Substitutions in an antibody Fv designed against a DUF4160 protein

The target was a DUF4160 domain-containing protein from Pseudomonadota, with this sequence: MHKNLSIPTIHRFANMTIRVNVPDHRPPHVHVVMSDLRDAFVDLATLAMTSRTLRASDITDALIWIEANRAYATQIFTECNP

The starting Fv, numbered sequentially along each chain, was: VH: QVQLKQSDAELVKPGASVKISCKASGYTFTDYFMHWVKQKPEQGLDWIGYIYVGKDYTKYNEKFKDKVTLTADKSSSTASMHLNSLTSEDSAVYFCKRDQGGLEYWGQGTTLTVSS VL: DILMTQSHKFMSTSVGDRVSITCKASQDIYTLLAWYQQKPGRSPKVLIYSASTRYTGVPDRFTGSGSGTDFTLTISNVQSEDLTDYFCQQTFAPPFTFGVGTKLELK

The predicted pose of the binder on its target:
């Protein structure tokens, strides 16, 4: 249960990645991680963004990708977090 | 505080075009998707499409892709839906809506009547 | 397109009753489903998102349940203001389709 598991990256941009955390008890969500390691949570049901350091304008391309690929991201989250 | 105010009802002739607007206030307009929804009398709701205002990215329901064009004017915080080649099938109430963070905001609706 | 089926266009109930409105998706949508209430002449109002999460300010008598393809909106202790239209919408994949609605009427 507390193994050193790989965190699946489900999409890459030049300056950021979209990842699924494992494990997690929350509703389906993904993480957007910038090349400088700033990060944000994005809820897959509502597209609500939570970050201490990032604003929506910083991750626009990720938000567009997540919206367009909500089905895929939800499937990956669910497979990783049954 | 978040408000979406839509343009007034329209009565138009078949074959014409119309623009329905949705003026946003109380939030950062460029950070959100704006969706459009059609409701015909006595019928359900149809999702038309969205625009992501910050990048002018649009996605359309294939059912509407040849009927509808979605735009946004950042300087006036106004999203617009252009409907072309109007027929009686386009008579409906049209809503703009914004989602965020488990919250949902709807415009008041704009009634379009296409009548010969 | 994902078809959303509400099997009953009309349902009759009485104030104080418990009623359940159903919605079925043509494929697995996990929990990405919303329930809306709409009164005549008004915009839809979201009651439930993510299948079971109640929006702030929505009374506790509204409960959402289900996952996958079968979803239920349950209204306990029905009030007179609840006698109106209810729609489901899948928020899983575009086009984000709606059910045709269920009208809740006084018995």
């Amino acid at each position: 249960m507390h193994k050193n598991l790989s965190i699946p990256t489900i999409h890459r941009f030049a300056n950021m990645t979209i990842r699924v955390n494992v494990p997690d008890h929350r509703p389906p969500h993904v993480h957007v991680v910038m090349s400088d390691l700033r990060d944000a949570f994005v809820d897959l049901a509502t597209l609500a963004m939570t970050s201490r350091t990032l604003r929506a304008s910083d991750i626009t391309d990720a938000l567009i990708w997540i919206e367009a690929n909500r089905a895929y991201a939800t499937q990956i989250f669910t497979e990783c977090n049954p | 505080q978040v408000q979406l105010k839509q343009s007034d009802a329209e009565l138009v002739k078949p074959g014409a075009s119309v623009k329905i607007s949705c003026k946003a206030s109380g939030y950062t307009f460029t950070d959100y998707f704006m969706h459009w929804v059609k409701q015909k009398p006595e019928q359900g709701l149809d999702w038309i499409g969205y625009i992501y205002v910050g990048k002018d990215y649009t996605k359309y329901n294939e059912k509407f892709k040849d009927k509808v064009t979605l735009t946004a004017d950042k300087s006036s915080s106004t999203a617009s839906m252009h409907l072309n080649s109007l027929t009686s099938e386009d008579s409906a109430v049209y809503f703009c809506k914004r989602d965020q963070g488990g919250l949902e905001y709807w415009g008041q609706g704009t009634t379009l009547t296409v009548s010969s | 397109d994902i078809l959303m089926t509400q099997s009953h266009k009309f349902m009759s109930t009485s104030v104080g009753d418990r009623v359940s409105i159903t919605c079925k998706a043509s494929q697995d949508i996990y929990t990405l489903l919303a329930w809306y209430q709409q009164k005549p002449g008004r915009s839809p109002k979201v009651l439930i998102y993510s299948a079971s999460t109640r929006y702030t300010g929505v009374p506790d008598r509204f409960t959402g349940s289900g996952s996958g393809t079968d979803f239920t909106l349950t209204i306990s202790n029905v009030q007179s203001e609840d006698l109106t239209d209810y729609f489901c919408q899948q928020t899983f994949a575009p086009p984000f389709t709606f059910g045709v609605g269920t009208k809740l009427e006084l018995k």

All structures and binding effects described here were predicted by computation, and none was measured.

The first variant combined heavy G101E, heavy G102W and light F96L. The two CDR-H3 glycines had only grazed the target near T46, while light F96 had rested against target E67. The set was predicted to be neutral and was not kept. Heavy W102 reached target F41, D43 and A48, but heavy E101 remained peripheral and light L96 made no consistent contact. Gains and losses may have cancelled.

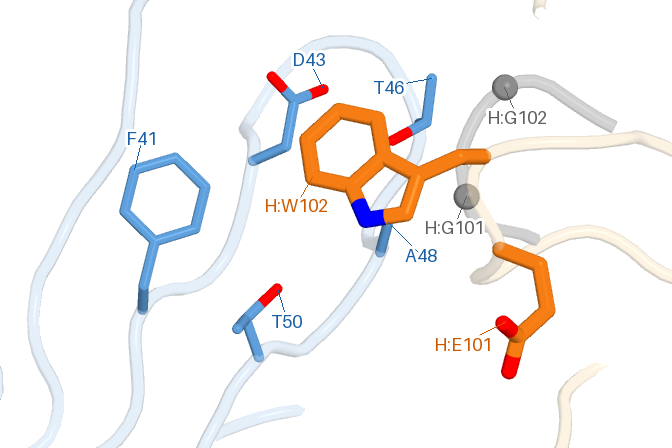
Heavy G102W and G101E near target F41, D43, T46 and A48, with old side chains in gray, new ones in orange and target residues in blue. The close-ups each come from a single predicted structure, whose polar contacts are dashed; some don't hold up in repeat predictions, and the text doesn't count them.

Light T91N altered a CDR-L3 residue whose backbone hydrogen-bonded to target R70. Predicted affinity was essentially unchanged, so the starting design stayed. The asparagine preserved that bond and added another to the backbone of target A45, perhaps earning no more than it cost to strip water from the amide.

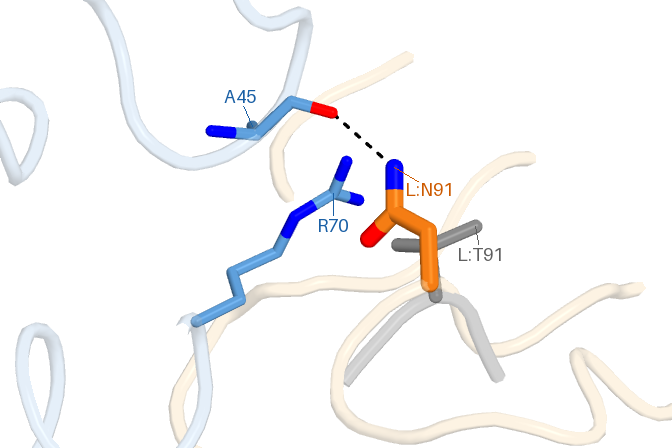
Light T91N with target A45 and R70.

Light Y30W replaced the CDR-L1 tyrosine lying along target T74, Q75 and T78. Predicted affinity decreased sharply, and the complex could no longer be modelled reliably. With no contacts to read, I can only suggest that the larger indole fitted this helical surface poorly.

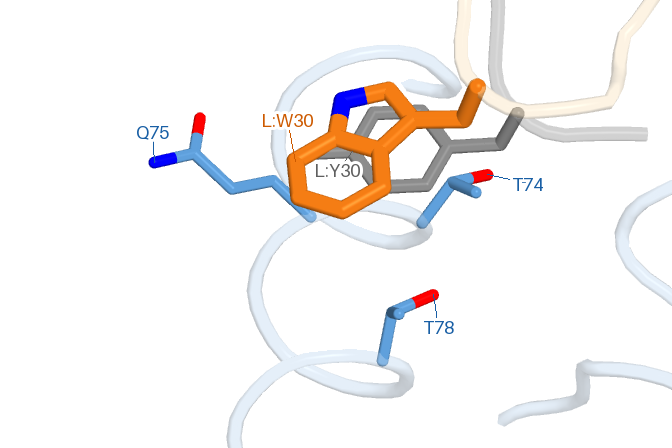
Light Y30W with target T74, Q75 and T78.

Heavy Y52M, heavy K55H and light F92Q were tried together. Heavy Y52 and K55, in CDR-H2, had both covered target T60 and I64, with the lysine also forming a salt bridge to target D61, and light F92 had touched target A71. The variant was predicted to bind far worse and had no trustworthy pose. Losing aromatic rings or losing the lysine's charge could each have been responsible.

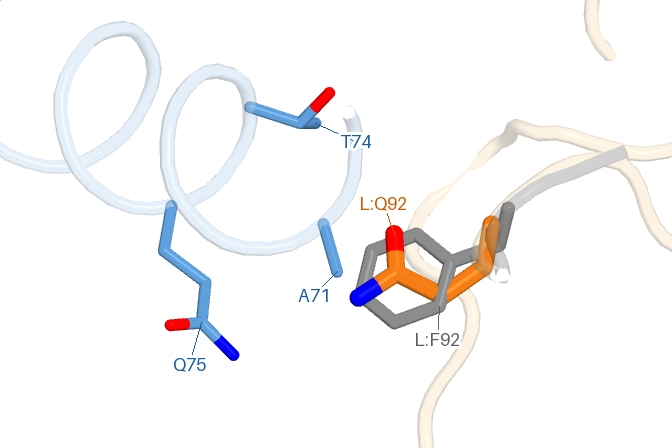
Light F92Q, laid onto the earlier design's pose, with target A71, T74 and Q75.

Next, heavy Y57V was paired with light T91N. The tyrosine had leaned on target I64, and the threonine's backbone had bonded to target R70. Predicted affinity increased, making this the best design so far. Heavy V57 still touched I64, light N91 bonded to target A45 and R70 while also packing against the arginine, and heavy F33 reached target L63, although light L32 slipped off target A45 and T74. Since T91N alone had made no difference, the gain probably came from the valine or from the pairing. A compact hydrophobic group seemed sufficient at this side of I64.

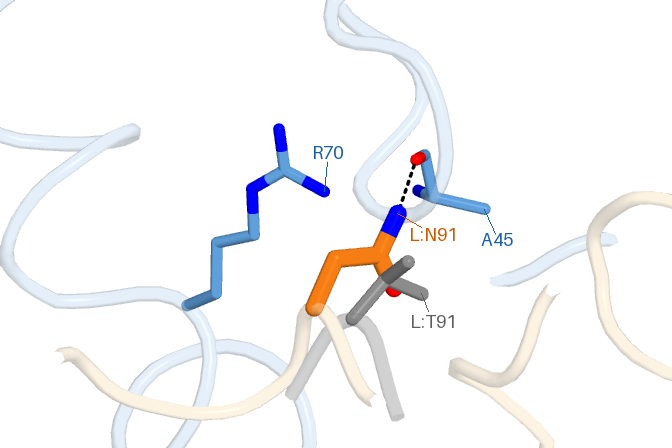
Light T91N beside target A45 and R70.

On that new background came heavy H35Y and light F92S. The histidine had been at the fringe of target E67, and the phenylalanine had covered target A71 and T74, with a main-chain hydrogen bond to A71. The pair was predicted to be deleterious and was dropped. Heavy Y35 hydrogen-bonded to E67, but light S92 no longer reached T74, light Y30 lost target T78, and light N91 lost its bond to target R70. The weakened light-chain contact with this helix may have outweighed the new bond.

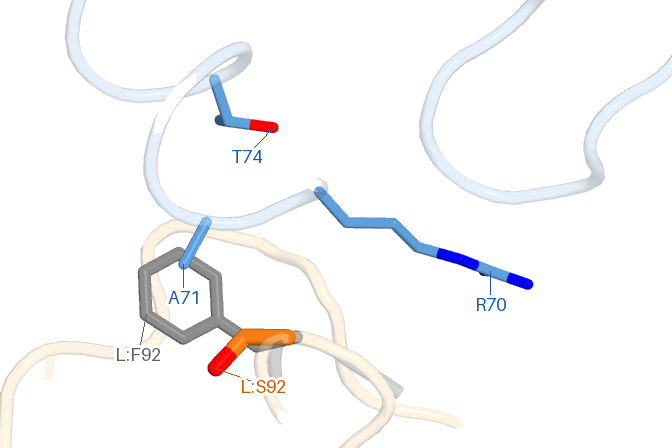
Light F92S with target R70, A71 and T74.

Heavy Y52I, on its own, changed the ring lying over target T60 and I64. It was predicted to be very harmful, and no convincing complex emerged. Isoleucine is amply hydrophobic, so shape was the likelier problem: a short, branched side chain cannot offer the broad, flat face of a ring.

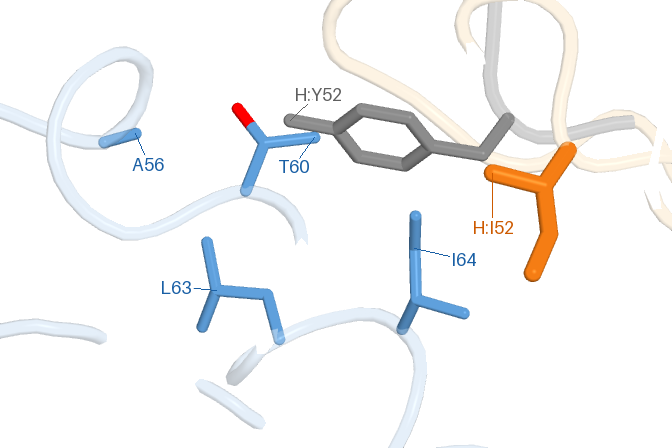
Heavy Y52I with target A56, T60, L63 and I64.

Heavy D31Y and G102N changed a CDR-H1 aspartate resting on target A56 and a glycine that skimmed target T46 and A48. Predicted affinity was lower than for the best design so far. Heavy Y31 extended to target S57, heavy N102 remained marginal, and light N91 stopped packing against target R70. These modest shifts did not clearly explain the loss.

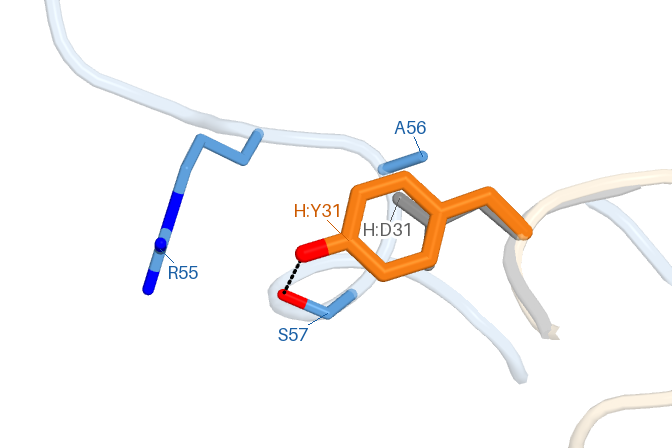
Heavy D31Y with target R55, A56 and S57.

Heavy D31T and Y52R revisited the aspartate on target A56 and the tyrosine on target T60 and I64. This variant was predicted to bind much worse. Heavy T31 shifted to target S57, and heavy R52 lay across target T60, L63 and I64. The arginine thus made contact, but it put a flexible, charged group on a largely nonpolar patch. That was a plausible cause, though the threonine's share was unknown.

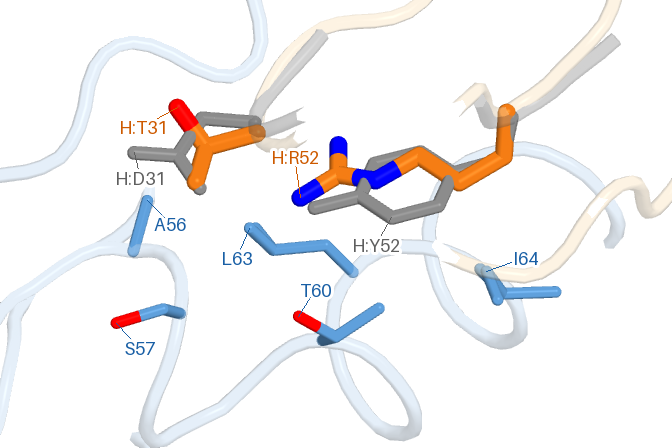
Heavy Y52R and D31T with target A56, S57, T60, L63 and I64.

Heavy F33M was combined with light F96H. Heavy F33 had sat among target L47, L63, I64 and E67, and light F96 had also bordered E67. Predicted affinity decreased, and neither substitution was retained. The histidine hydrogen-bonded to E67, but the methionine kept only L47 and E67. Hydrogen bonds from heavy G101 and light N91 to the target backbone at T46 and A45 also disappeared. Thinner hydrophobic packing may have contributed.

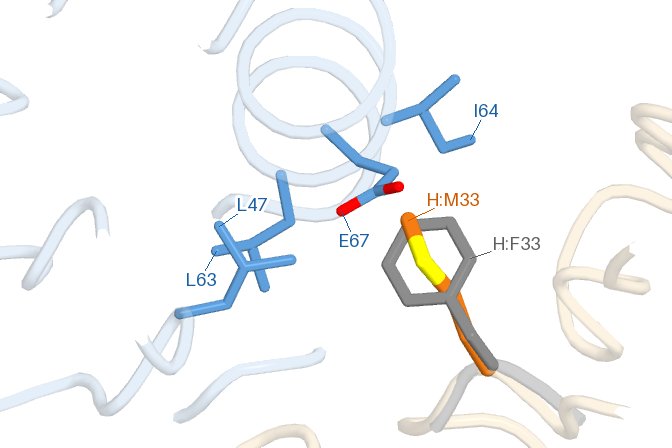
Heavy F33M with target L47, L63, I64 and E67.

Light F96Y added a hydroxyl to the ring beside target E67. This was predicted to be beneficial, and the variant became the best design so far. The tyrosine hydrogen-bonded to E67, as did heavy Y50, and heavy K59 formed a salt bridge with the same glutamate. Some contacts lapsed, including heavy F33 with target I64 and the main-chain bond between heavy G101 and target T46. The gain probably came from surrounding a partly buried carboxylate with polar partners while keeping a full-sized ring.

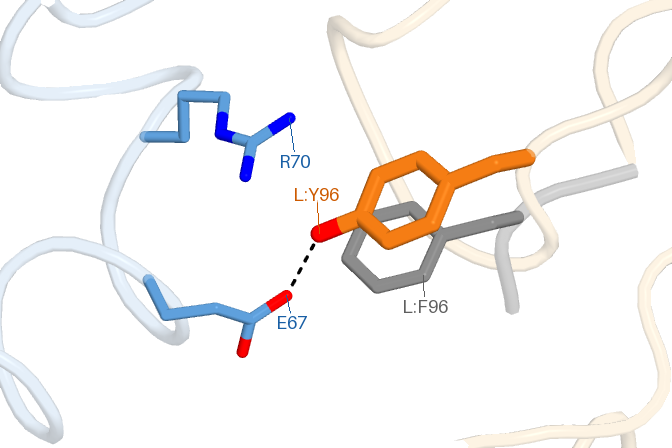
Light F96Y with target E67 and R70.

Heavy F33T, light Y49K and light N91Q followed. The original residues had, respectively, packed against target L47, L63 and E67, rested on target T46 from the framework, and bonded through the backbone to target R70. Predicted affinity was much lower, and the binder's placement became uncertain. Removing both rings likely cost packing, but the individual effects could not be separated.

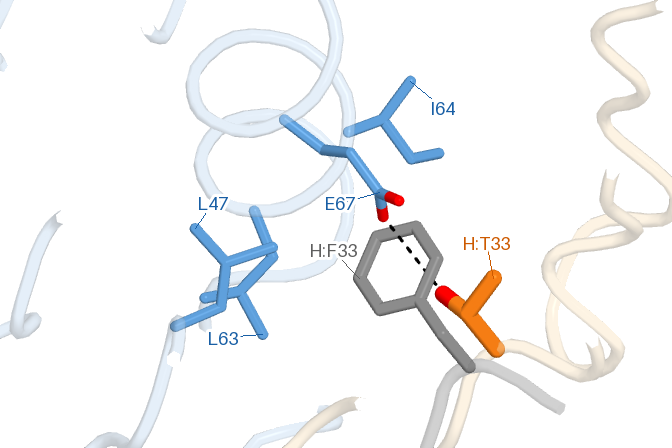
Heavy F33T with target L47, L63, I64 and E67.

Another variant brought together heavy Y52F, heavy D99P and light F92Y. Heavy Y52 had covered target T60 and I64, heavy D99 had hardly reached target T46, and light F92 had lain on target A71 and T74, with a main-chain bond to A71. The combination was predicted to be helpful, and all three substitutions were carried forward. Both new rings kept their predecessors' packing, though the bond to A71 was no longer seen, and the proline stayed at the margin. The contacts offered no clear explanation. Proline may have stiffened CDR-H3, but no variant isolated it. Heavy position 52 evidently could do without its hydroxyl.

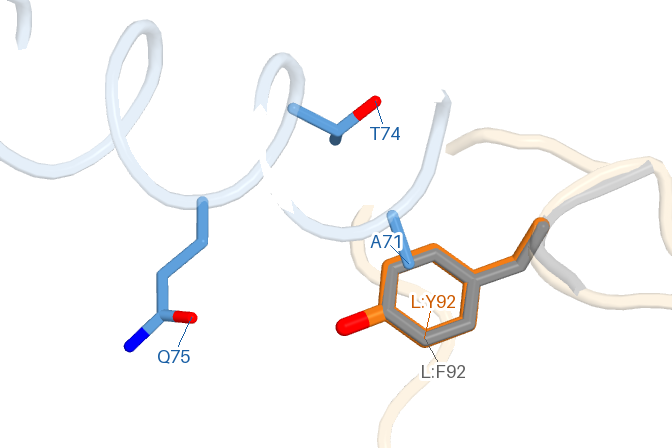
Light F92Y with target A71, T74 and Q75.

Heavy Q100L changed a CDR-H3 residue that packed against target L47 and shared a main-chain hydrogen bond with target T46. It was predicted to bind worse than the best design so far. The leucine touched T46 but lost both that bond and L47, and the salt bridge from heavy K59 to target E67 also went. Because a side-chain change had removed a backbone bond, I suspect the glutamine had helped position the loop.

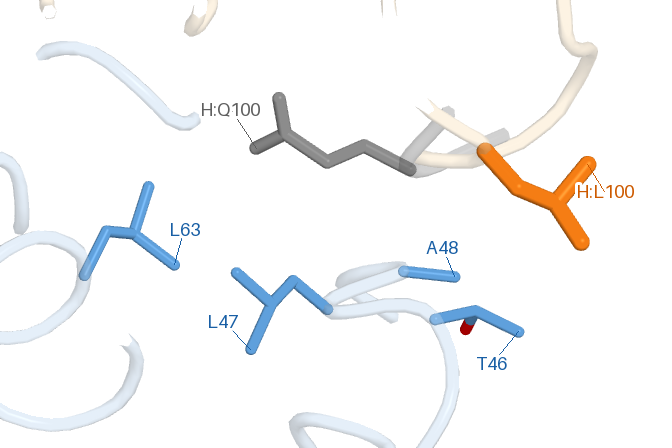
Heavy Q100L with target T46, L47, A48 and L63.

Light T31V, S50G and Y92D were then made together. The threonine had brushed target P28, the serine had contacted target P27, and the tyrosine had covered target A71 and T74. The set was predicted to be strongly deleterious, with no dependable binding arrangement. Putting a small, charged aspartate against an uncharged helical patch was one likely cost, although the other substitutions may also have mattered.

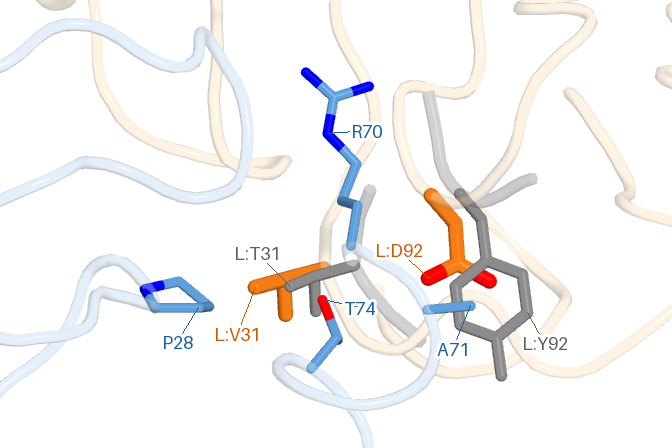
Light Y92D and T31V with target P28, R70, A71 and T74.

Light Y92D was also tried with heavy Q100V and light L32Y. Besides the ring on target A71 and T74, this changed the glutamine at target T46 and L47 and a leucine nestled among target A45, R70 and T74. Predicted affinity decreased greatly, and the docking was again unresolved. The recurring aspartate was suspect, but valine could have disturbed CDR-H3, and tyrosine could have crowded the leucine's site.

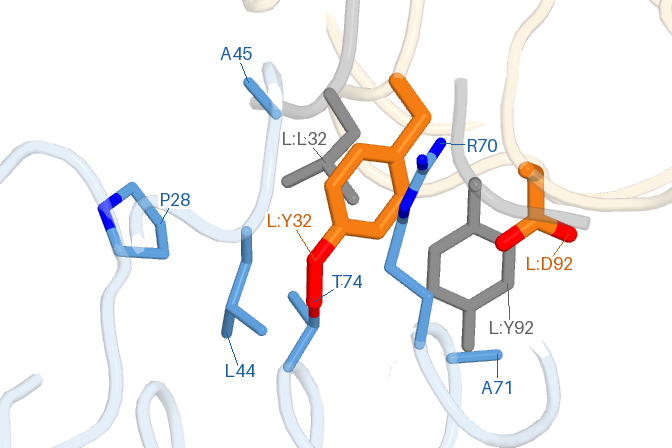
Light L32Y and Y92D with target P28, L44, A45, R70, A71 and T74.

Heavy D31G, heavy F52V and light S50Y replaced residues touching, in turn, target A56 and S57, target T60 and I64, and target P27. The variant was predicted to bind far worse. Light Y50 spread over target P27, P28 and A45, but heavy G31 made only glancing contacts, heavy V52 lost target T60, and the main-chain bond from heavy Q100 to target T46 vanished. The result fitted a need for a ring at heavy 52, without isolating it.

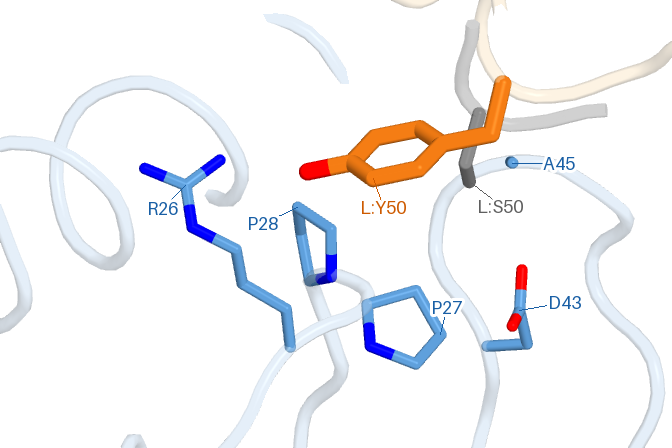
Light S50Y with target R26, P27, P28, D43 and A45.

The best design overall carried heavy Y52F, Y57V and D99P with light T91N, F92Y and F96Y. Its predicted affinity was far higher than that of the starting design, and its interface was modelled with confidence. Its sequence was: VH: QVQLKQSDAELVKPGASVKISCKASGYTFTDYFMHWVKQKPEQGLDWIGYIFVGKDVTKYNEKFKDKVTLTADKSSSTASMHLNSLTSEDSAVYFCKRPQGGLEYWGQGTTLTVSS VL: DILMTQSHKFMSTSVGDRVSITCKASQDIYTLLAWYQQKPGRSPKVLIYSASTRYTGVPDRFTGSGSGTDFTLTISNVQSEDLTDYFCQQNYAPPYTFGVGTKLELK

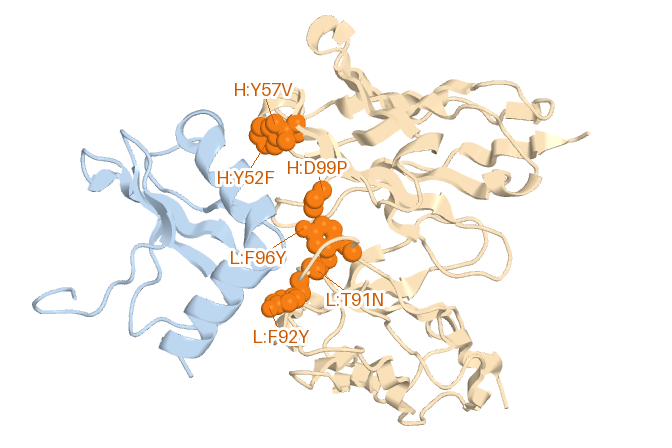
The final complex, with the target in pale blue, the binder in pale orange and side chains that differ from the start as orange spheres.

For this target, the predictions favored rings laid against the helices, with polar partners around E67. On target T60 and I64 they favored phenylalanine or tyrosine at heavy 52, flanked by a compact valine at heavy 57 and by heavy K55, paired with target D61. Target E67 was best served by light Y96, heavy Y50 and heavy K59, with heavy F33 spanning it and target L47. Target A71, T74, Q75 and T78 suited an aromatic residue at light 92 and tyrosine at light 30, while light L32 and N91 met target R70. Heavy Q100 and light Y49 held the region around target T46.

The predictions argued against nonaromatic residues at heavy 52, tryptophan at light 30 and leucine at heavy 100. Less certainly, since these changes always came with others, they disfavored removing the ring at heavy 33 or light 92. Added bulk at the rim and extra hydrogen bonds did not reliably raise predicted affinity, and the favored designs refined the polar contacts while keeping the aromatic packing in place.